Target, a carrier domain-containing protein from Bacteroidota: MSALANIQGRIREIVIDVLQADGELVELTNETPFFGTEDHPGVIQDSLAILEIASRLAEEFGLMPSDLGEEAFQNLDTLSEQVARKVQENALAVV

Starting antibody Fv (heavy H: and light L:, each numbered sequentially; unprefixed residues are the target's): VH: QVQLQQSGGGLVQPGGSMKIFCAASGFLFEDYYLDWVRQSPEKGLEWVAEINSKKYYYETYYAESVKGRFTITRDDSKSRMSLQMNSLRAEDTGIYYCSGEKDDDEYWGQGTTVTVSS VL: DIQLTQTPLSLPVSLGDQASISCRSSQSLLFQDGVTLLHWYLQKPGQSPKLLIYKASNRASGVPDRFSGSGSGTDFTLKISSVEAEDLGVYFCSQNVKSETFGGGTKLEIK

Structure prediction before any mutation:
């Protein structure tokens, strides 16, 4: 299993945990848009949820919350790729 | 004893479809990450697709060369994985291996040949 | 994609010789917690690949002590201290930092 797939699994758990805090079930695929359109609502409709997700990801992966811009939060794939990139950048900087 | 037994394969024309299978014994199948890897003289070993374990919600991943044409699925109650291959091309010809991984253990099937030729 | 380049393509040896196989990555394979995601496989004639070394230097279960892996960053080496007949075949390196890719292989064969 790739390191990217492993990170994506952890991120999925965090996102679902935040979105299901009210006891509602959330269906989340890799491509499910976080933000919606008029015709297709996204799974994240509250900017506080984004801040909480970003805060948990920063703690889990040793990132600054500012490391994840809004463009990372398009879907699970984009978020996972940005997190994985930052994790590898941080590993290389320590060397 | 862990075993991965493959079946299916054979000759198919370009544009055709084929399904290949991988059956497991000797472990709790739902705990494993499962992959298809193919081998050809032209490209060597090439990862094709992956399906995650139950813990990771059975998420699927595909190489760009097969995305949209191939579908990986698993049925943990039957300890079986399959690869549906549509719109086959000559460059899809090769020996297809299934593999399973948990922690640091990794197992491979015996391989099955898929030949895409007129 | 991360490209892996193996050298040599073919390595003729006598039984008992030391053998050394190189793998070079197009980018660093160092990842979280100091883990290096470079692996080695052996494919014996007529068989599927079998994991030999994982995470650069760890022997898989049942792999003899004569096999060792080393290297970091982008440059990696597999060494066989004393080649036995059962070691003949094709050796591949692989990475899984991103989508898995494999080296082109090194054939270990008798002189």
């Amino acid at each position: 299993m790739s390191a990217l797939a492993n990170i994506q699994g952890r991120i999925r758990e965090i996102v679902i945990d935040v979105l299901q805090a009210d006891g509602e079930l959330v269906e989340l695929t890799n491509e499910t848009p976080f933000f919606g359109t008029e015709d297709h609502p996204g799974v994240i409709q509250d900017s506080l949820a984004i801040l909480e997700i970003a805060s948990r990801l920063a703690e889990e992966f040793g990132l600054m919350p500012s490391d994840l811009g809004e463009e990372a939060f398009q879907n699970l794939d984009t978020l996972s790729e940005q997190v994985a990139r930052k994790v590898q950048e941080n590993a290389l900087a320590v060397v | 004893q862990v075993q991965l037994q493959q079946s299916g394969g054979g000759l198919v024309q370009p544009g055709g479809s084929m399904k290949i299978f991988c059956a497991a014994s000797g472990f709790l199948f739902e705990d494993y990450y499962l992959d298809w890897v193919r081998q050809s003289p032209e490209k060597g070993l090439e990862w094709v697709a992956e399906i995650n374990s139950k813990k990771y919600y059975y998420e699927t991943y595909y190489a760009e060369s097969v995305k949209g044409r191939f579908t990986i699925t698993r049925d943990d109650s039957k300890s079986r994985m399959s690869l549906q291959m549509n719109s086959l091309r000559a460059e899809d010809t090769g020996i297809y291996y299934c593999s399973g991984e948990k922690d640091d253990d990794e197992y491979w099937g015996q391989g099955t040949t898929v030949t895409v030729s007129s | 994609d991360i490209q892996l380049t193996q050298t040599p393509l073919s390595l003729p040896v006598s039984l008992g010789d030391q053998a050394s196989i190189s793998c070079r990555s197009s980018q660093s394979l160092l990842f979280q917690d100091g883990v290096t995601l470079l692996h080695w496989y052996l494919q014996k004639p007529g068989q599927s690949p079998k994991l030999l070394i994982y995470k650069a230097s760890n022997r898989a279960s049942g792999v003899p002590d004569r096999f060792s892996g080393s290297g970091s960053g982008t440059d990696f080496t597999l060494k066989i201290s004393s080649v036995e007949a059962e070691d003949l075949g094709v050796y591949f390196c692989s990475q899984n930092v991103k989508s898995e890719t494999f080296g082109g292989g090194t054939k270990l064969e008798i002189k």

None of these binders has been made or tested; all structures and outcomes are computed predictions.

## Trial 1: CDR-H2

Problem: What happens to binding with Y to T at position H:56 and E to G at H:59?

Solution: It is predicted to improve greatly, making this the reference, our running best. H:T56 still packs on G9 and adds a backbone hydrogen bond to R12, as does H:Y57, while H:K55 reaches E13. H:59 gives up its R12 salt bridge and N30 hydrogen bond. Smaller side chains may let the loop settle closer.

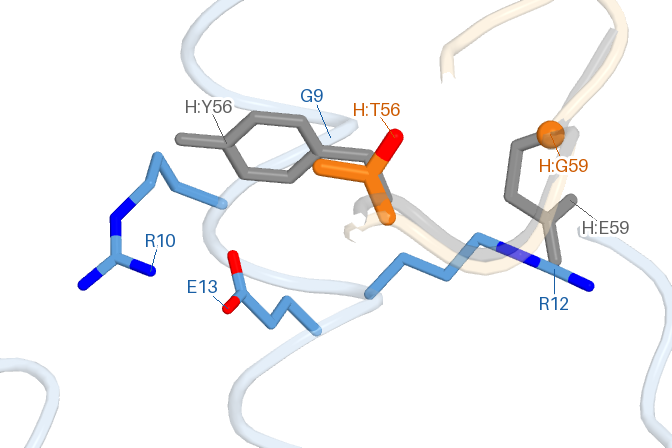
Y to T at H:56 and E to G at H:59 near G9, R12 and E13, old binder overlaid on the new pose (old side chains gray, new orange, target blue). Dashes in these pictures mark polar contacts in a single prediction; the discussion ignores those that don't recur across predictions.

## Trial 2: CDR-H2 and L1

Problem: What is the effect of Y to V at H:58 and Q to I at L:32?

Solution: Negative, strongly so in the prediction. H:Y58 only grazed R12 and L:Q32 packed on V87. The variant cannot be placed reliably, leaving the cause open.

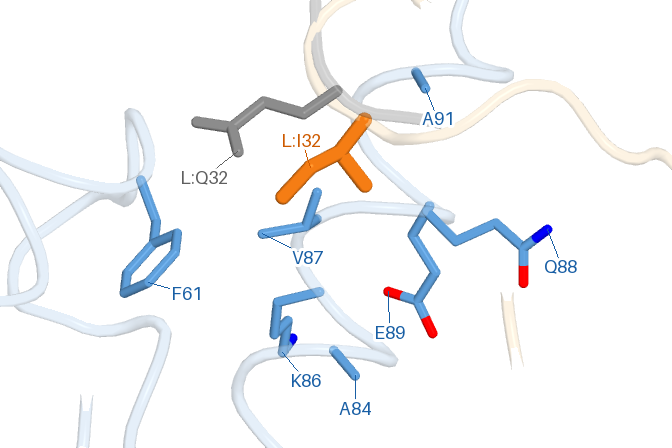
Q to I at L:32, overlaid on the reference pose near F61 and V87.

## Trial 3: CDR-H2

Problem: Are N to M at H:52 and T to H at H:56 likely to make the binder stickier?

Solution: No, likely far less sticky. Yet H:M52 packs on A5, Q8 and G9, and H:H56 adds a hydrogen bond to G9's backbone. Only L:L30's packing on A91 disappears, so contacts explain this poorly.

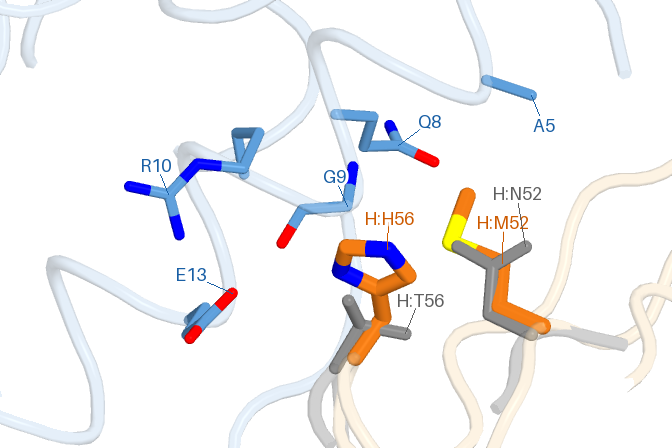
N to M at H:52 and T to H at H:56 beside A5, Q8 and G9.

## Trial 4: CDR-H2

Problem: Is the binder improved by Y to F at both H:57 and H:58?

Solution: It appears not; predicted binding worsens sharply, with no trustworthy pose. H:Y57 lay against R12, E13 and I16 and hydrogen-bonded to D17. Phenylalanine lacks the hydroxyl, a plausible cost, though H:58 changes too.

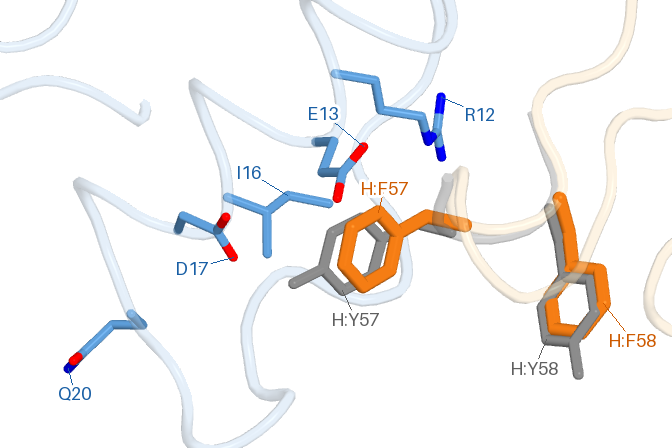
Y to F at H:57 and H:58 near R12, I16 and D17.

## Trial 5: CDR-H3 and L1

Problem: What happens with D to M at H:103 and F to I at L:31?

Solution: Predicted binding gets much weaker, and placement is uncertain. H:D103 had no lasting contact, whereas L:F31 covered A3, I7, V87 and Q88. Isoleucine may be too small for that largely nonpolar patch.

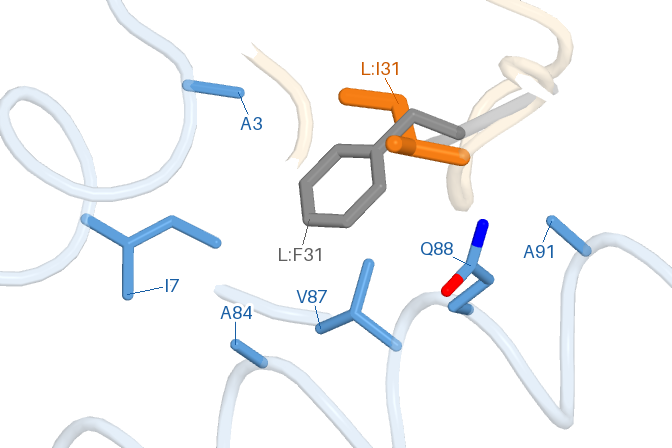
F to I at L:31, overlaid on the reference pose near A3, I7 and V87.

## Trial 6: CDR-H2, H3, L1 and L3

Problem: What is the effect of G to E at H:59, E to Q at H:106, Q to L at L:32 and E to Y at L:100?

Solution: Strongly negative, as modelled. H:Q106 stops grazing M1, L:L32 keeps V87, and L:Y100 gains M1 and S2. H:E59 recovers R12 and N30, but H:K55 loses its E13 salt bridge, suggesting that these loop contacts compete.

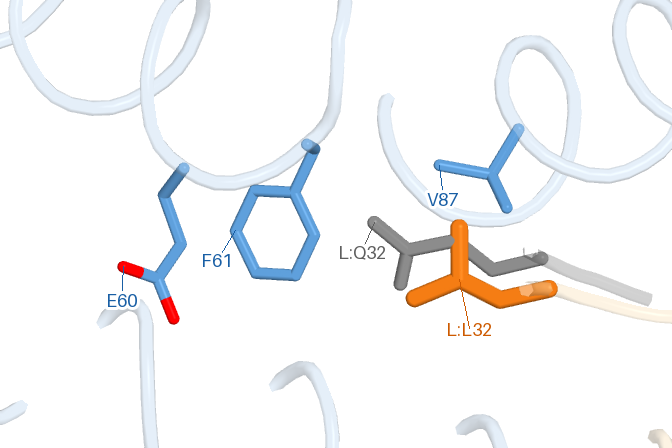
Q to L at L:32 beside F61 and V87.

## Trial 7: CDR-L1 and L3

Problem: Will L to I at L:37 and V to A at L:97 make it stickier?

Solution: No, likely much less sticky, with no dependable pose. L:L37 packed on A3, while L:V97 brushed A3, L4 and Q88. Such modest contacts leave the drop unexplained.

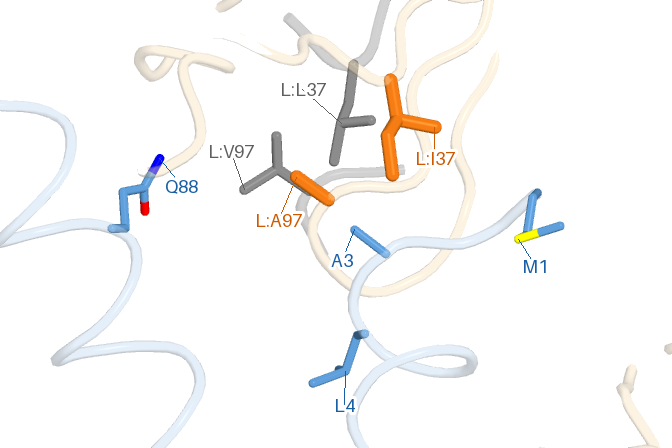
L to I at L:37 and V to A at L:97, overlaid on the reference pose near A3 and Q88.

## Trial 8: CDR-H2, H3 and L1

Problem: Is it improved by T to V at H:56, E to L at H:101, S to T at L:28 and F to W at L:31?

Solution: It appears not; predicted binding worsens. H:V56 preserves its contacts and L:W31 adds A84. However, H:L101 cannot hydrogen-bond to M1's backbone as glutamate did, and L:T28 trades a Q88 hydrogen bond for L92 packing. Those polar losses may outweigh the added packing.

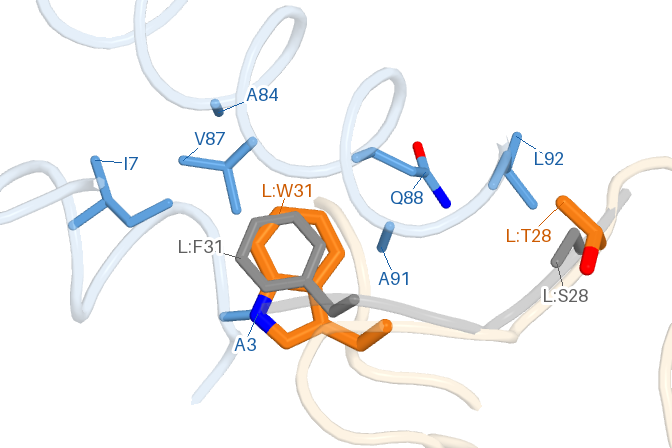
F to W at L:31 and S to T at L:28 near A84, Q88 and L92.

## Trial 9: CDR-H2 and H3

Problem: What happens with K to N at H:55 and D to E at H:103?

Solution: Computed binding gets far weaker. H:103 still touches nothing steadily, but short, neutral H:N55 forfeits the E13 salt bridge. That may matter more than escaping R10's like charge, although L:L30 and L:F31 also lose Q88.

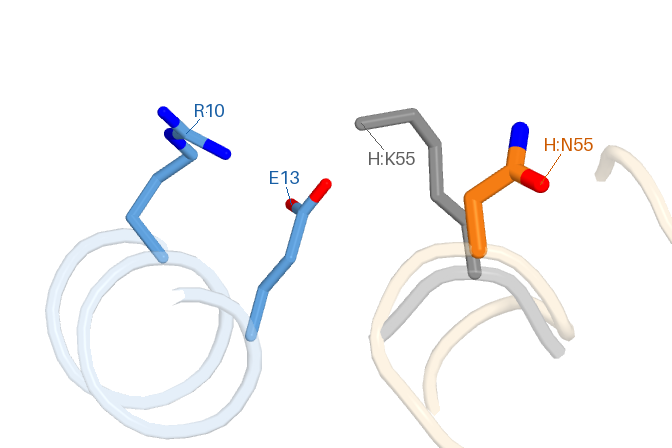
K to N at H:55 near R10 and E13.

## Trial 10: Around CDR-H1, H2 and L1

Problem: What is the effect of Y to E at H:33, E to L at H:50, S to I at H:53 and Q to E at L:32?

Solution: Positive in the prediction, and this becomes the reference. H:33 and H:50, previously marginal, now pack on M1, with H:L50 also covering A5. H:I53 makes no steady contact. L:E32 keeps V87 and adds a salt bridge to R10. Charge pairing and nonpolar packing may both contribute.

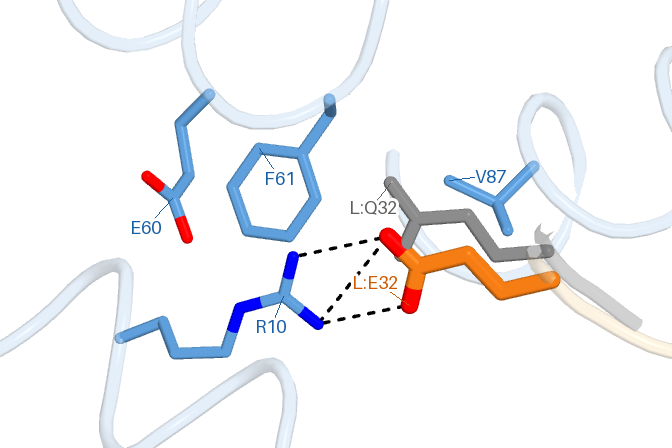
Q to E at L:32 beside R10 and V87.

## Trial 11: CDR-H2, L1 and L3

Problem: Will K to N at H:55, T to D at H:56, F to W at L:31 and N to T at L:96 make it stickier?

Solution: No, likely less sticky. The E13 salt bridge goes, and H:D56 brings a negative charge near E13 while losing its R12 backbone bond. L:W31 adds nothing, and L:T96 loses M1. Charge mismatch is one plausible cause.

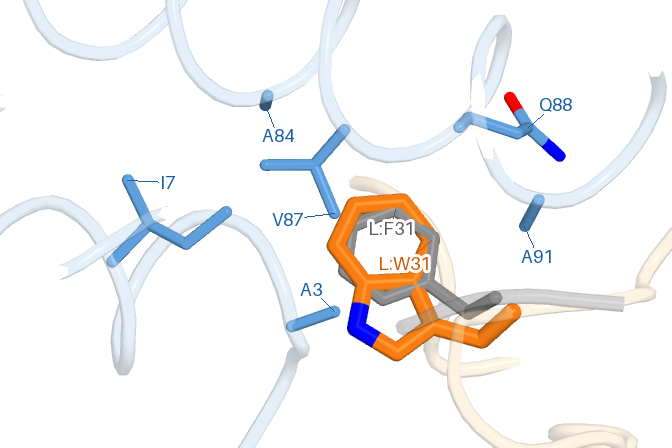
F to W at L:31 against I7, A84 and V87.

## Trial 12: CDR-L3

Problem: Is it improved by N to L at L:96 and V to R at L:97?

Solution: It appears so; predicted binding strengthens, and both mutations join the reference. L:L96 loses a hydrogen bond to M1 but retains M1 and S2 packing and backbone pairing with A3. The long L:R97 packs on and hydrogen-bonds to Q88, which valine only brushed, perhaps supplying the gain.

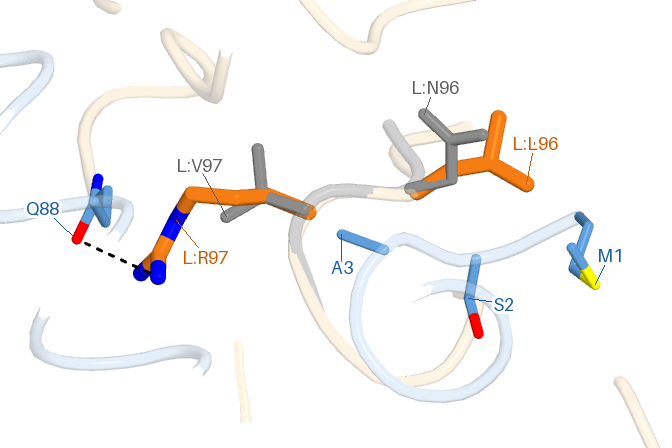
N to L at L:96 and V to R at L:97 near M1, A3 and Q88.

## Trial 13: CDR-H1, H2 and L3

Problem: What happens with E to Y at H:33, T to Y at H:56, G to E at H:59 and L to N at L:96?

Solution: Predicted binding gets much weaker. These reversions change the pose: H:Y33 moves to A91 and V94, H:Y56 to F61 and V87, H:E59 to A3, and L:N96 to L92 and its neighbors. The original residues apparently suit the altered surroundings poorly.

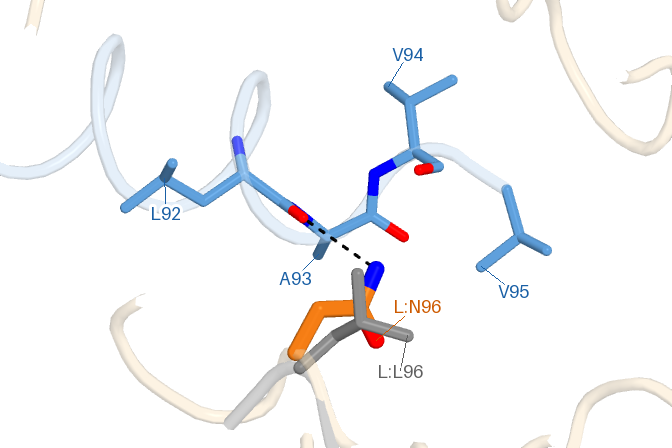
L to N at L:96 near L92, A93 and V94, old binder overlaid on the new pose.

## Trial 14: CDR-H2 and L3

Problem: What is the effect of Y to D at H:57 and L to S at L:96?

Solution: Strongly negative, by prediction. H:D57 forms a salt bridge with R12 but abandons E13, I16 and D17. L:S96 keeps only the A3 backbone pairing. The new charge pair seemingly cannot replace the lost packing.

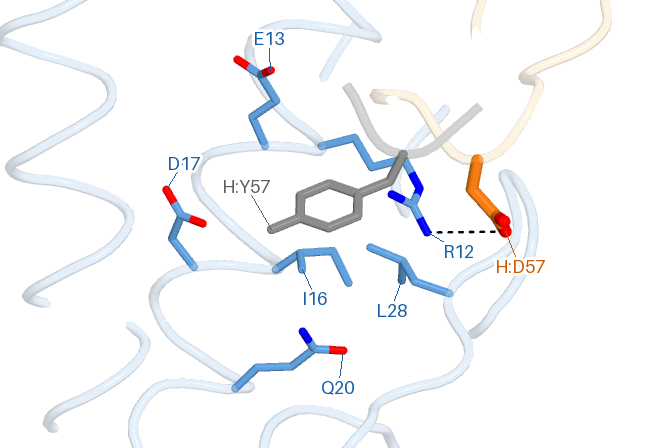
Y to D at H:57 near R12, I16 and D17.

## Trial 15: CDR-H2, L1 and L3

Problem: Will Y to W at H:57, L to W at L:30, R to Y at L:97 and K to W at L:98 make it stickier?

Solution: No, likely far less sticky. H:W57 retains only I16, while L:W30 and L:Y97 lose their Q88 hydrogen bonds. L:Y97 pairs with the A3 and L4 backbone, and L:W98 packs broadly around I7, but this bulk may displace established contacts.

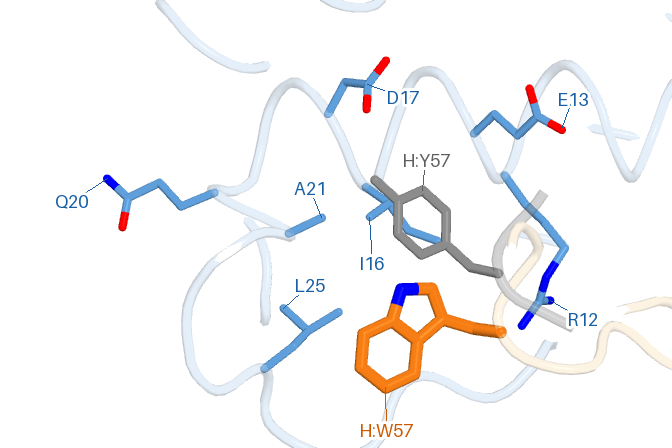
Y to W at H:57 near R12, I16 and D17.

## Trial 16: CDR-H3, L1 and L3

Problem: Is it improved by E to D at H:101, S to V at L:28, L to V at L:30 and L to G at L:96?

Solution: It appears not; modelled binding falls steeply and the pose is unreliable. H:E101 and L:L96 held M1, while L:S28 and L:L30 bonded to Q88 through their backbones. Shorter or β-branched replacements may disturb both anchors.

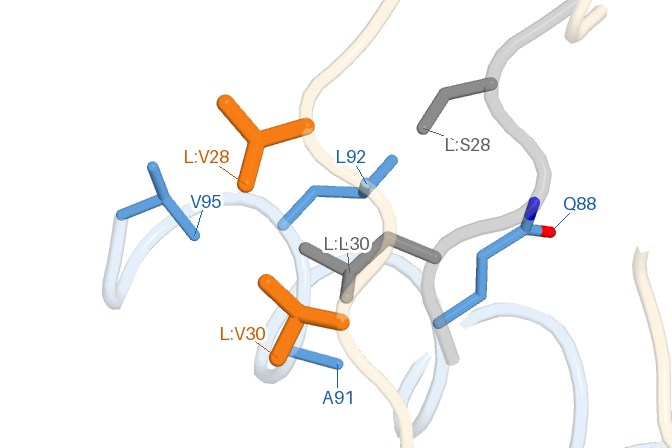
S to V at L:28 and L to V at L:30 near Q88, A91 and L92.

## Trial 17: CDR-H2 and L1

Problem: What happens with T to V at H:56, Y to R at H:58, L to V at L:30 and F to L at L:31?

Solution: Binding is expected to weaken greatly, and no convincing pose emerges. H:R58 might repel nearby R12, and the smaller L:V30 and L:L31 might underfill the surface around V87 and A91. H:56's share is unknown.

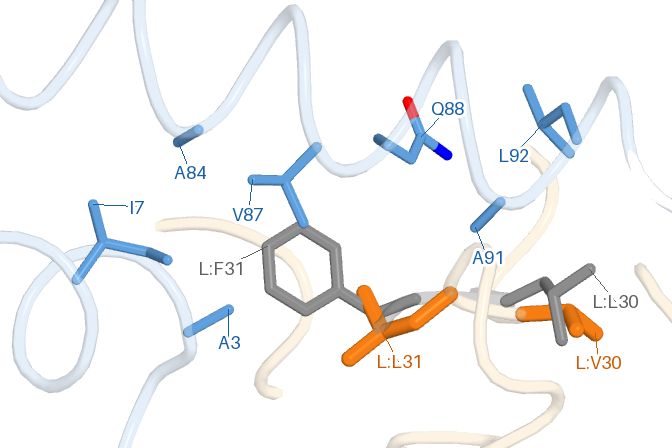
L to V at L:30 and F to L at L:31, overlaid on the reference pose near V87 and A91.

## Trial 18: CDR-H2, L1 and L3

Problem: What is the effect of G to P at H:59, L to I at L:30, L to R at L:37 and L to Y at L:96?

Solution: Strongly negative as computed, without a credible pose. Proline restricts the backbone beside R12, isoleucine reshapes the side chain facing A91, arginine puts charge by A3, and tyrosine may crowd M1. Any could be responsible.

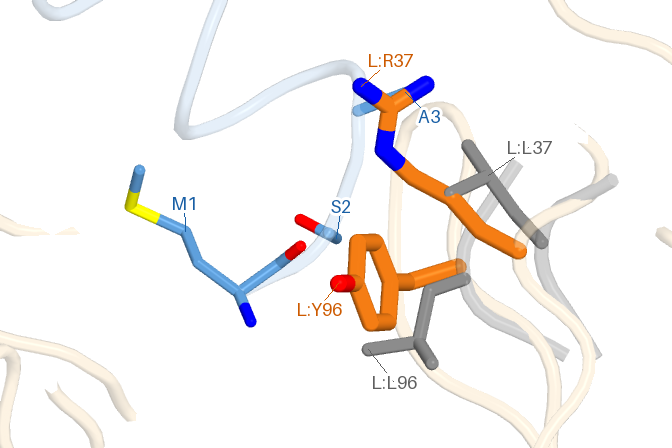
L to R at L:37 and L to Y at L:96, overlaid on the reference pose near M1, S2 and A3.

## What the target wants

The best design, from trial 12, carries the mutations of trials 1, 10 and 12 and is predicted to bind far better than the start: VH: QVQLQQSGGGLVQPGGSMKIFCAASGFLFEDYELDWVRQSPEKGLEWVALINIKKTYYGTYYAESVKGRFTITRDDSKSRMSLQMNSLRAEDTGIYYCSGEKDDDEYWGQGTTVTVSS VL: DIQLTQTPLSLPVSLGDQASISCRSSQSLLFEDGVTLLHWYLQKPGQSPKLLIYKASNRASGVPDRFSGSGSGTDFTLKISSVEAEDLGVYFCSQLRKSETFGGGTKLEIK

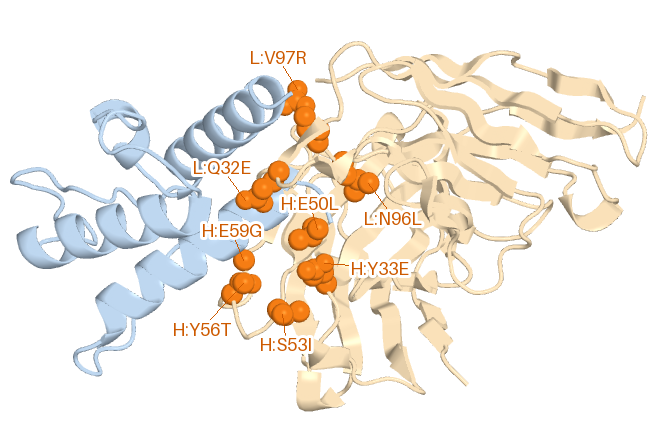
The final complex, with target pale blue, binder pale orange and mutated side chains as orange spheres.

Along the helix bearing G9 to D17, the predictions favor small residues at H:56 and H:59, a positive H:K55 facing E13, and H:Y57 for both ring packing and hydrogen bonding. Framework H:Y61 holds A5 and Q8.

At the N-terminus, they favor packing by H:E33, H:L50, L:L37 and L:L96, with H:E101 reaching M1's backbone. Around V87 and Q88, they favor aromatic L:F31, nonpolar L:L30, backbone bonds from L:28 and L:30, a long hydrogen-bonding L:R97, and acidic L:E32 reaching across to R10.

They argue against removing the charge that faces E13, shrinking the packing residues, or adding bulk at the expense of hydrogen bonds. Because mutations always came in groups, each single-position preference remains an inference.